Side-chain choices in a minibinder for the rice Pik-1 HMA domain

A helix beside an exposed strand edge poses a mixed chemical problem: backbone groups need hydrogen-bond partners, nonpolar side chains need cover, and charged ones need water or a countercharge. The HMA domain of the rice disease resistance protein Pik-1 presents such a site to a 92-residue minibinder.

Target sequence: MQKIVFKIPMVDDKSRTKAMSLVASTVGVHSVAIAGDLRDEVVVVGDGIDSINLVSALRKKVGHAELLQV

Starting binder: NKKIKKLIKMSKKLIKQIDNPEKIDKKKFKDELLKFIAALAGAAKENPDIDPSAFDFKFQVNVDDLFKNPEVMAENRKRLKDVKDYLEKVLN

Here is the predicted structure of the unmutated complex.
Amino acid sequence: MQKIVFKIPMVDDKSRTKAMSLVASTVGVHSVAIAGDLRDEVVVVGDGIDSINLVSALRKKVGHAELLQV
Amino acid sequence: NKKIKKLIKMSKKLIKQIDNPEKIDKKKFKDELLKFIAALAGAAKENPDIDPSAFDFKFQVNVDDLFKNPEVMAENRKRLKDVKDYLEKVLN
Repeated sequence: MQKIVFKIPMVDDKSRTKAMSLVASTVGVHSVAIAGDLRDEVVVVGDGIDSINLVSALRKKVGHAELLQV
Repeated sequence: NKKIKKLIKMSKKLIKQIDNPEKIDKKKFKDELLKFIAALAGAAKENPDIDPSAFDFKFQVNVDDLFKNPEVMAENRKRLKDVKDYLEKVLN
């Protein structure tokens, strides 16, 4: 079971929805949590997640995304 | 407190679907859940009356898990109800 933390400065409801949809539709994702003092850390728990592909897709579709923990 | 009222309505609609599983469209339920999670995250960031530490912001989002494992769906139902109850208190 993997825990991956992304920093995604989701600036509006539209970008938050895109980020959540992309994360939740990724193969292997089981749960999503929001964390961090700025509520901009997305904690993803799952199995078999391709974190490199996911961060690349987030950058392409949502905007800035940073992989904080794998 | 327009966003808080909307979040309460969204949580009630999701809970109603969980309580009437014979009518659930799995894809639509997931899409609505994700919209709720995104809207809750936005409200928690932007509204000083909302204390993000007052509720557990973790949701199960795997459709197979949710619909095959009643305990996984029950976890989400509890989270939705806890958030709804909290937001109703904030609105008062």

All structures and outcomes here come from computation, not from measurements of affinity. Each step edits the incumbent, meaning the best design so far.

Step 1. According to the prediction, A38Q/P52D/F57Y makes the binder worse at holding the target. Gln38 hydrogen-bonds to the backbone of target Arg16, and Asp52 forms a salt bridge with target Arg39. However, Tyr57 loses the backbone bond and packing that Phe57 has with target Ile34, and binder Ile37 leaves target Met20. These losses may outweigh the polar gains. The starting design stays.

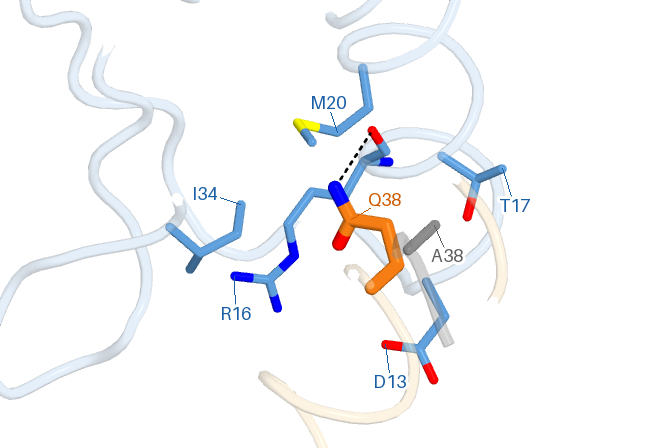
A38Q near target Asp13, Arg16, Thr17, Met20 and Ile34, with the old side chain gray, the new one orange and target residues blue. Dashes in these pictures mark polar contacts in a single prediction; only those that persist from model to model count as bonds in the text.

Step 2. The edit is K30L, and predicted binding holds about level. Binder Lys30, on helix 2, touches target Ala24 and hydrogen-bonds to its backbone, whereas leucine finds no lasting partner. Those contacts appear dispensable, and the incumbent is unchanged.

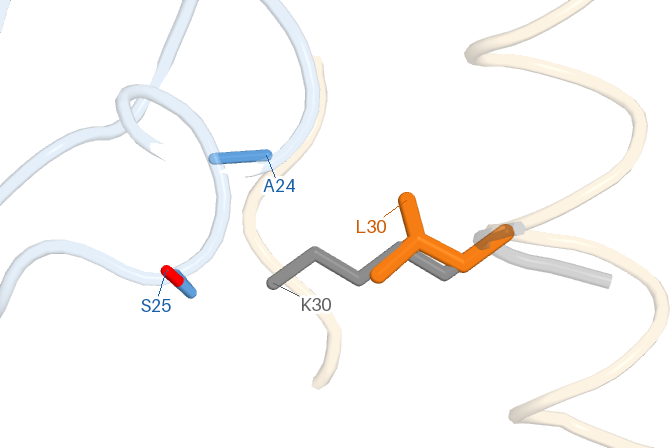
K30L beside target Ala24 and Ser25.

Step 3. Of the incumbent and the A44E variant, the better predicted binder is the variant, by far. Ala44, on helix 2, has no stable target contact, but glutamate forms salt bridges with target Arg16 and Arg39. A carboxylate shared between these positive side chains plausibly explains the gain, though other contacts also change: binder Lys3 pairs with target Asp13, and the Ala38 backbone bonds to target Thr17. A44E is carried forward.

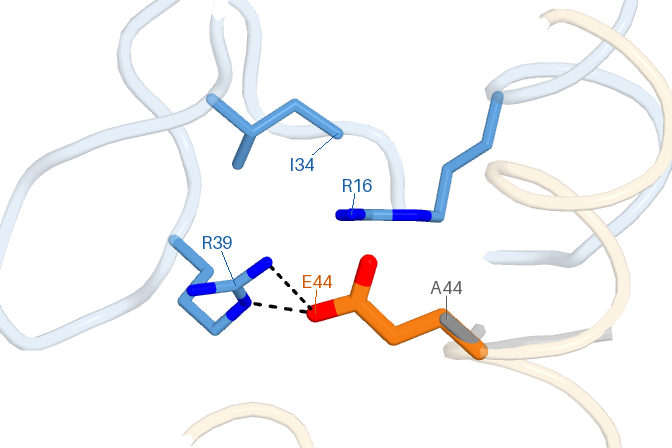
A44E with target Arg16, Ile34 and Arg39, the old binder laid onto the new pose.

Step 4. P52D/V61Y probably impairs binding, and the computed loss is large. Asp52 trades proline's packing against target Arg39 for a salt bridge. In the loop after the binder's strand, Val61 touches target Val29 and pairs with the His30 backbone; Tyr61 instead touches target Ala24 and pairs with Val32. The pose shifts, perhaps to accommodate the ring. Neither edit is kept.

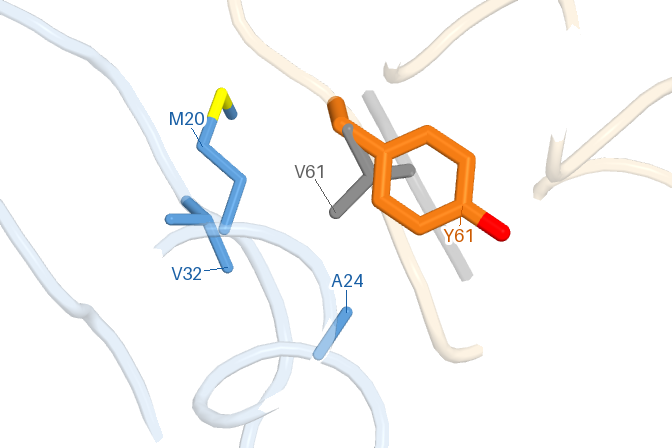
V61Y with target Met20, Ala24 and Val32, the old binder laid onto the new pose.

Step 5. According to the prediction, L34V/A38G makes the binder slightly better at holding the target. Val34 keeps leucine's contacts with target Ala24 and Ser25 and adds Ser21. Gly38 gives up alanine's packing but retains the backbone bond to target Thr17, while binder Ile37 reaches target Val32. Smaller side chains may let the two helices fit together better. Both edits join the incumbent.

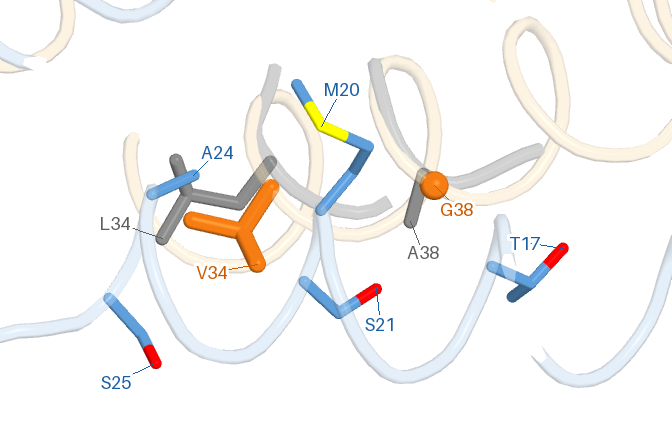
L34V/A38G facing target Thr17, Met20, Ser21, Ala24 and Ser25.

Step 6. With E46N, predicted binding holds. Glu46, on helix 2, lies near the like-charged target Asp13, whereas asparagine hydrogen-bonds to the backbone of target Val11. Any relief may be offset as binder Lys45 comes close to target Arg16, another pairing of like charges. The incumbent keeps Glu46.

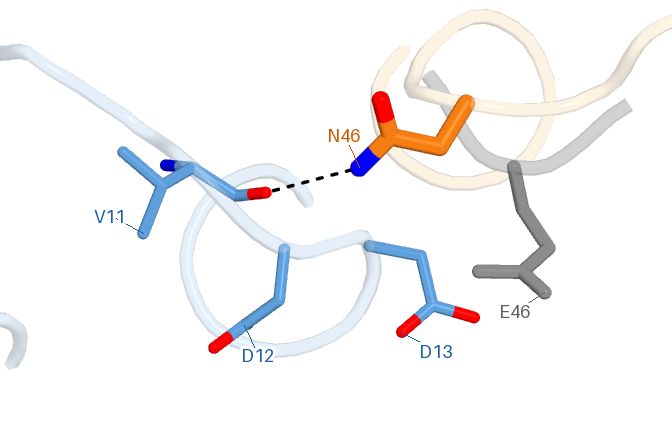
E46N near target Val11, Asp12 and Asp13.

Step 7. Between the incumbent and the N1S/P21A/D65E variant, the prediction slightly favors the variant. Binder loop positions 1 and 21 have no persistent target contact before or after. Glu65 drops aspartate's hydrogen bond to target His30, and binder Asn62 gains bonds to that histidine, including backbone pairing. This exchange may help, although no edit is tested alone. All three are carried forward.

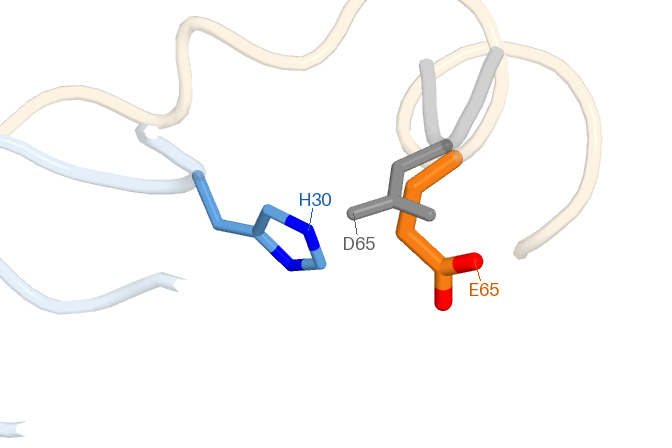
D65E beside target His30.

Step 8. G38A/A41M/Q60Y is expected to impair binding severely. Binder Ala41 sits against target Arg16 and Met20, with a backbone bond to the arginine. Methionine loses that bond and reaches target Met10, Ile34 and Asp40. Ala38 swaps the bond to target Thr17 for packing, and Tyr60 rests on target His30 and Ser31, which glutamine only grazes. Added bulk may unseat helix 2, since its Val34 and Ile37 both leave target Ala24. The incumbent stands.

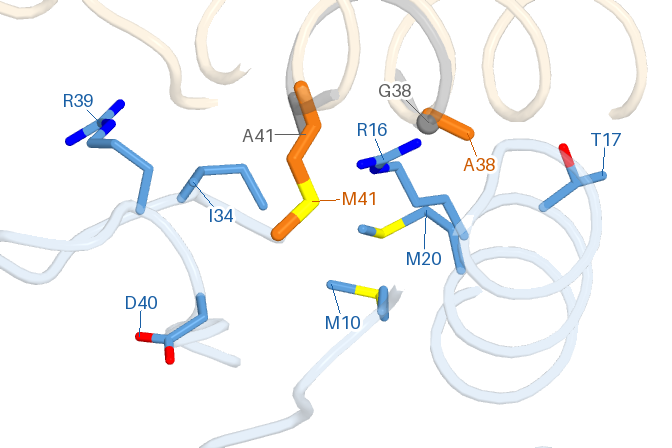
A41M/G38A near target Met10, Arg16, Thr17, Met20, Ile34 and Asp40, the old binder laid onto the new pose.

Step 9. According to the prediction, V34L/V61K makes the binder far worse at holding the target. Lys61 keeps the backbone pairing with target His30 but loses valine's packing against Ala24 and Val29, a nonpolar patch that probably suits a charge poorly. Leu34 exchanges target Ser25 for Met20, the pose moves, and binder Ile37 loses target Ala24 and Val32. Both edits are dropped.

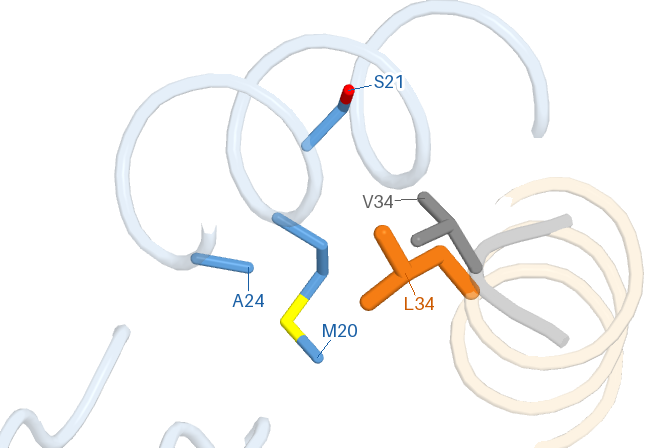
V34L with target Met20, Ser21 and Ala24, the old binder laid onto the new pose.

Step 10. The edits are F57I/V61T, and predicted binding worsens. On the binder's strand, Ile57 preserves the contacts with target Ile34 but lacks phenylalanine's reach to Met20. Thr61 adds a hydrogen bond to the target His30 backbone while losing valine's packing. The extra bond seems a poor return for the lost nonpolar contact, and the incumbent remains.

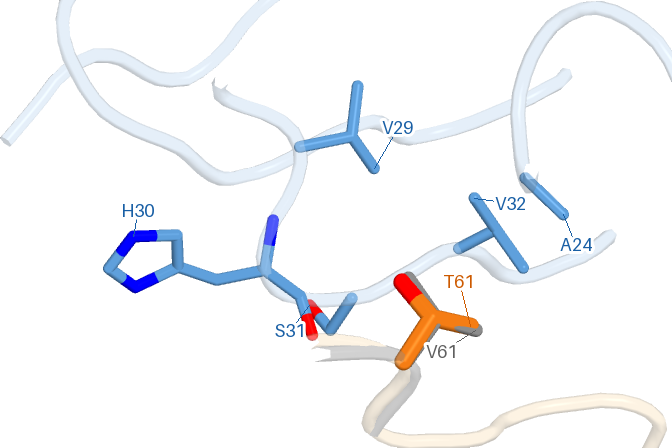
V61T among target Ala24, Val29, His30, Ser31 and Val32.

Step 11. Of the incumbent and the F57V/Q60L variant, the incumbent is much the better predicted binder. Val57 also stays paired with target Ile34 and loses Met20. Leu60 leans on target Ser31, which glutamine only brushes, and binder Lys45 leaves target Val11 and Asp12. Backbone pairing alone is apparently not enough at position 57, though Q60L may share the blame. Neither edit is kept.

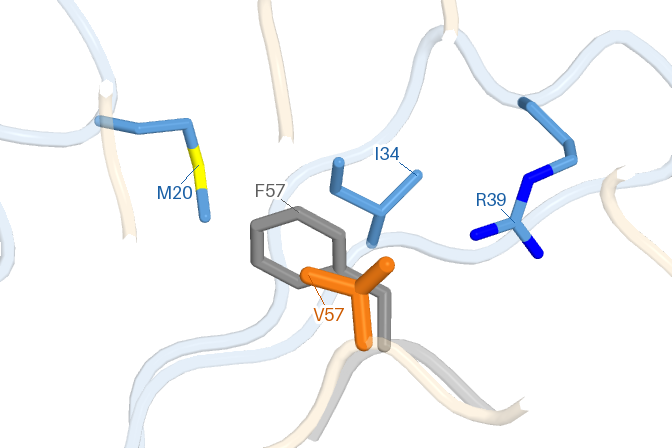
F57V near target Met20, Ile34 and Arg39.

Step 12. I24V probably makes no difference to binding, as modelled. Neither side chain at this binder loop position engages the target. Elsewhere, binder Lys3 and Lys30 gain contacts while Lys45 sheds some, with no evident net effect. Ile24 stays in the binder.

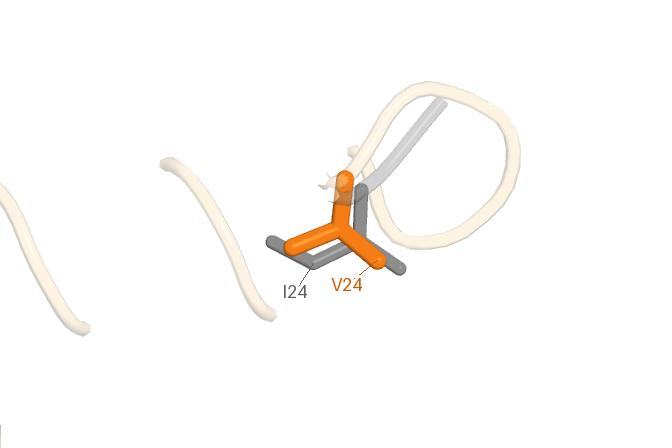
I24V, with no target residue close enough to draw.

Step 13. According to the prediction, E22P/G38A makes the binder worse at holding the target. Binder loop position 22 has no regular target partner either way. Ala38 keeps the backbone bond and adds packing against target Thr17, Met20 and Ser21, but neighboring Ile37 loses target Met20 and Ala24. The methyl group may act as a wedge, although proline could impose its own backbone cost. The incumbent is retained.

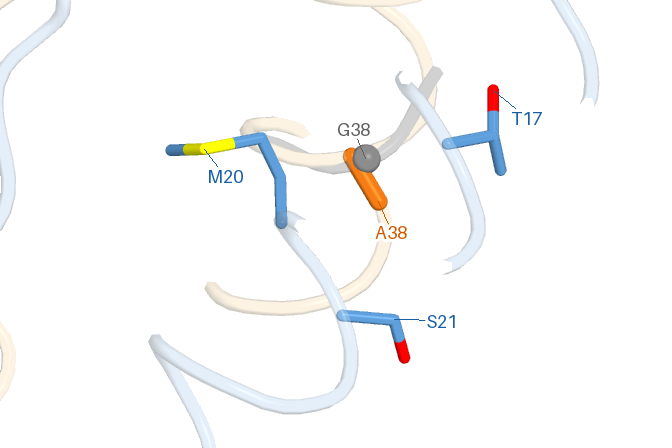
G38A facing target Thr17, Met20 and Ser21.

Step 14. With G38A/N62H, predicted binding worsens slightly. His62 still touches target His30 but lacks asparagine's hydrogen bonds. Ala38 again gains packing while its neighbors lose some: Val34 leaves target Ser21 and Ser25, and Ile37 leaves target Ala24. This fits the wedge interpretation without isolating it, and both edits are set aside.

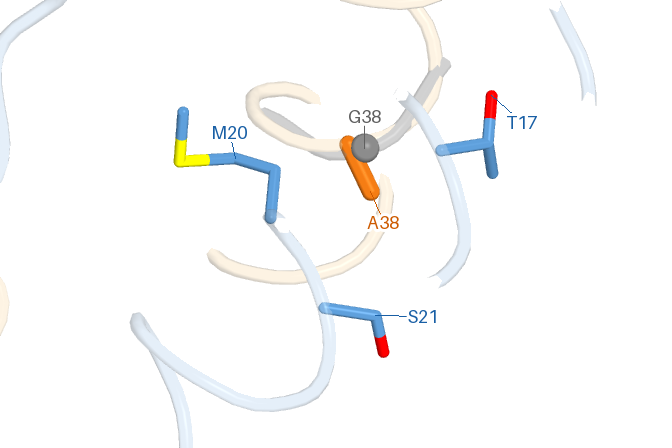
G38A in this variant, beside target Thr17, Met20 and Ser21.

Step 15. Of the incumbent and the V72L variant, neither is predicted to bind better. Position 72, on binder helix 4, makes no sustained target contact with either side chain. Binder Glu65 comes to touch target His30, to no apparent benefit, so Val72 stays.

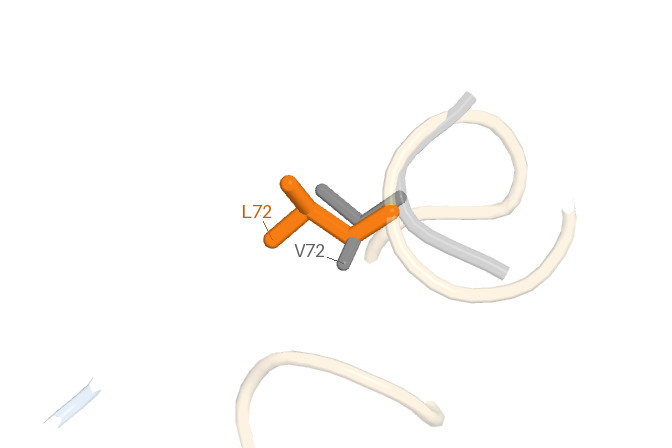
V72L, with no target residue near enough to show.

Step 16. L40F/K45A/K58D probably impairs binding, by the computed comparison. Binder Lys45 lies along target Val11, Asp12, Asp13 and Arg16, whereas alanine reaches only Arg16. Position 40 stays off the interface, and Asp58 touches target Ala33 as lysine does. Shortening Lys45 is a plausible cause, but binder Asn62 also loses its backbone pairing with target His30. The edits are discarded.

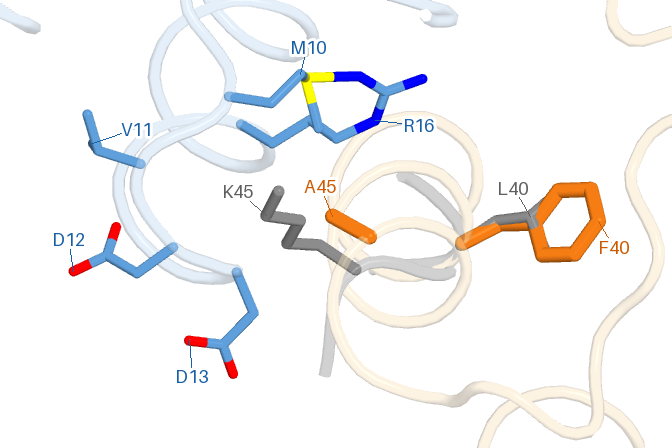
K45A/L40F with target Met10, Val11, Asp12, Asp13 and Arg16.

Step 17. According to the prediction, V34W/E46R/V61L makes the binder worse at holding the target. Trp34 touches the same residues as valine, and Arg46 turns the like-charge encounter with target Asp13 into a salt bridge. Leu61 shifts its packing from target Val29 and His30 to Val32, and binder Asn62 loses a bond to His30. These contacts do not clearly explain the decline. The incumbent stands.

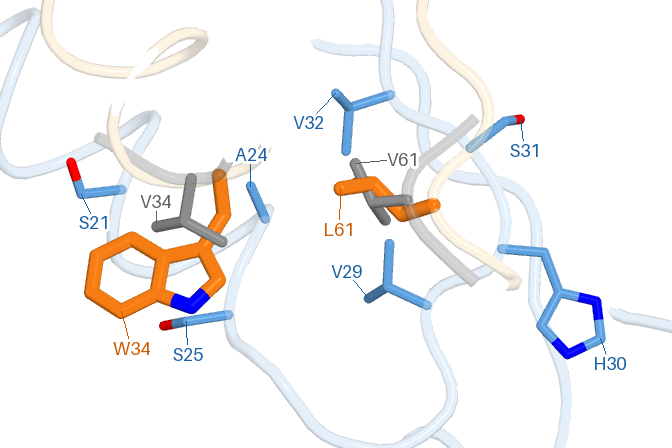
V61L/V34W near target Ser21, Ala24, Ser25, Val29, His30 and Val32.

Step 18. The edits are I37V/K45A, and predicted binding worsens. Val37 keeps target Met20 but loses isoleucine's contacts with Ala24 and Val32, while Ala45 again gives up target Val11, Asp12 and Asp13. Both edits remove packing from helix 2, so either could contribute, and neither is kept.

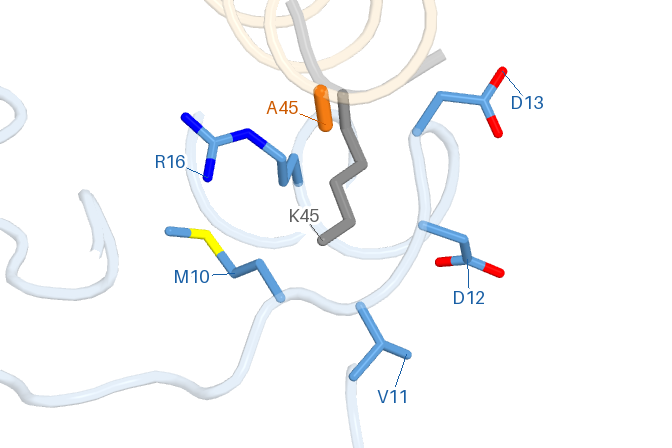
K45A beside target Met10, Val11, Asp12, Asp13 and Arg16.

The best design overall is the incumbent from step 7, carrying N1S/P21A/L34V/A38G/A44E/D65E. Its interface is modelled with confidence, and it is predicted to bind far better than the start.

Final binder: SKKIKKLIKMSKKLIKQIDNAEKIDKKKFKDELVKFIGALAGAEKENPDIDPSAFDFKFQVNVDELFKNPEVMAENRKRLKDVKDYLEKVLN

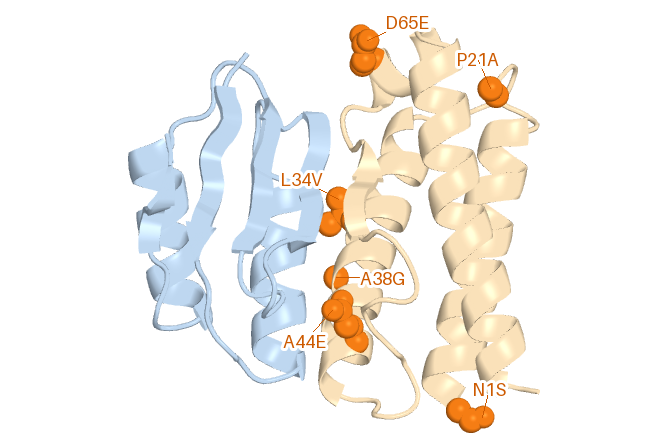
The final complex, with the target pale blue, the binder pale orange and side chains that differ from the start as orange spheres.

Against this target, the predictions most clearly favor a glutamate at binder position 44, bridging target Arg16 and Arg39. The other preferences are inferred from combined edits. On helix 2, they favor compact Val34, Gly38 and Ala41 against the target helix, Ile37 reaching target Met20, Ala24 and Val32, and a long Lys45 along target residues 11 to 13.

At the strand edge, the favored design pairs the backbones of binder positions 57, 59, 61 and 62 with the target. Aromatic Phe57 covers target Met20, small nonpolar Val61 meets target Ala24 and Val29, and Asn62 hydrogen-bonds to target His30. The predictions argue against added bulk at binder positions 38 and 41, smaller aliphatic residues at 57, and large or polar residues at 61. Variants that gain a salt bridge or hydrogen bond while disturbing this packing and pairing tend to fare worse.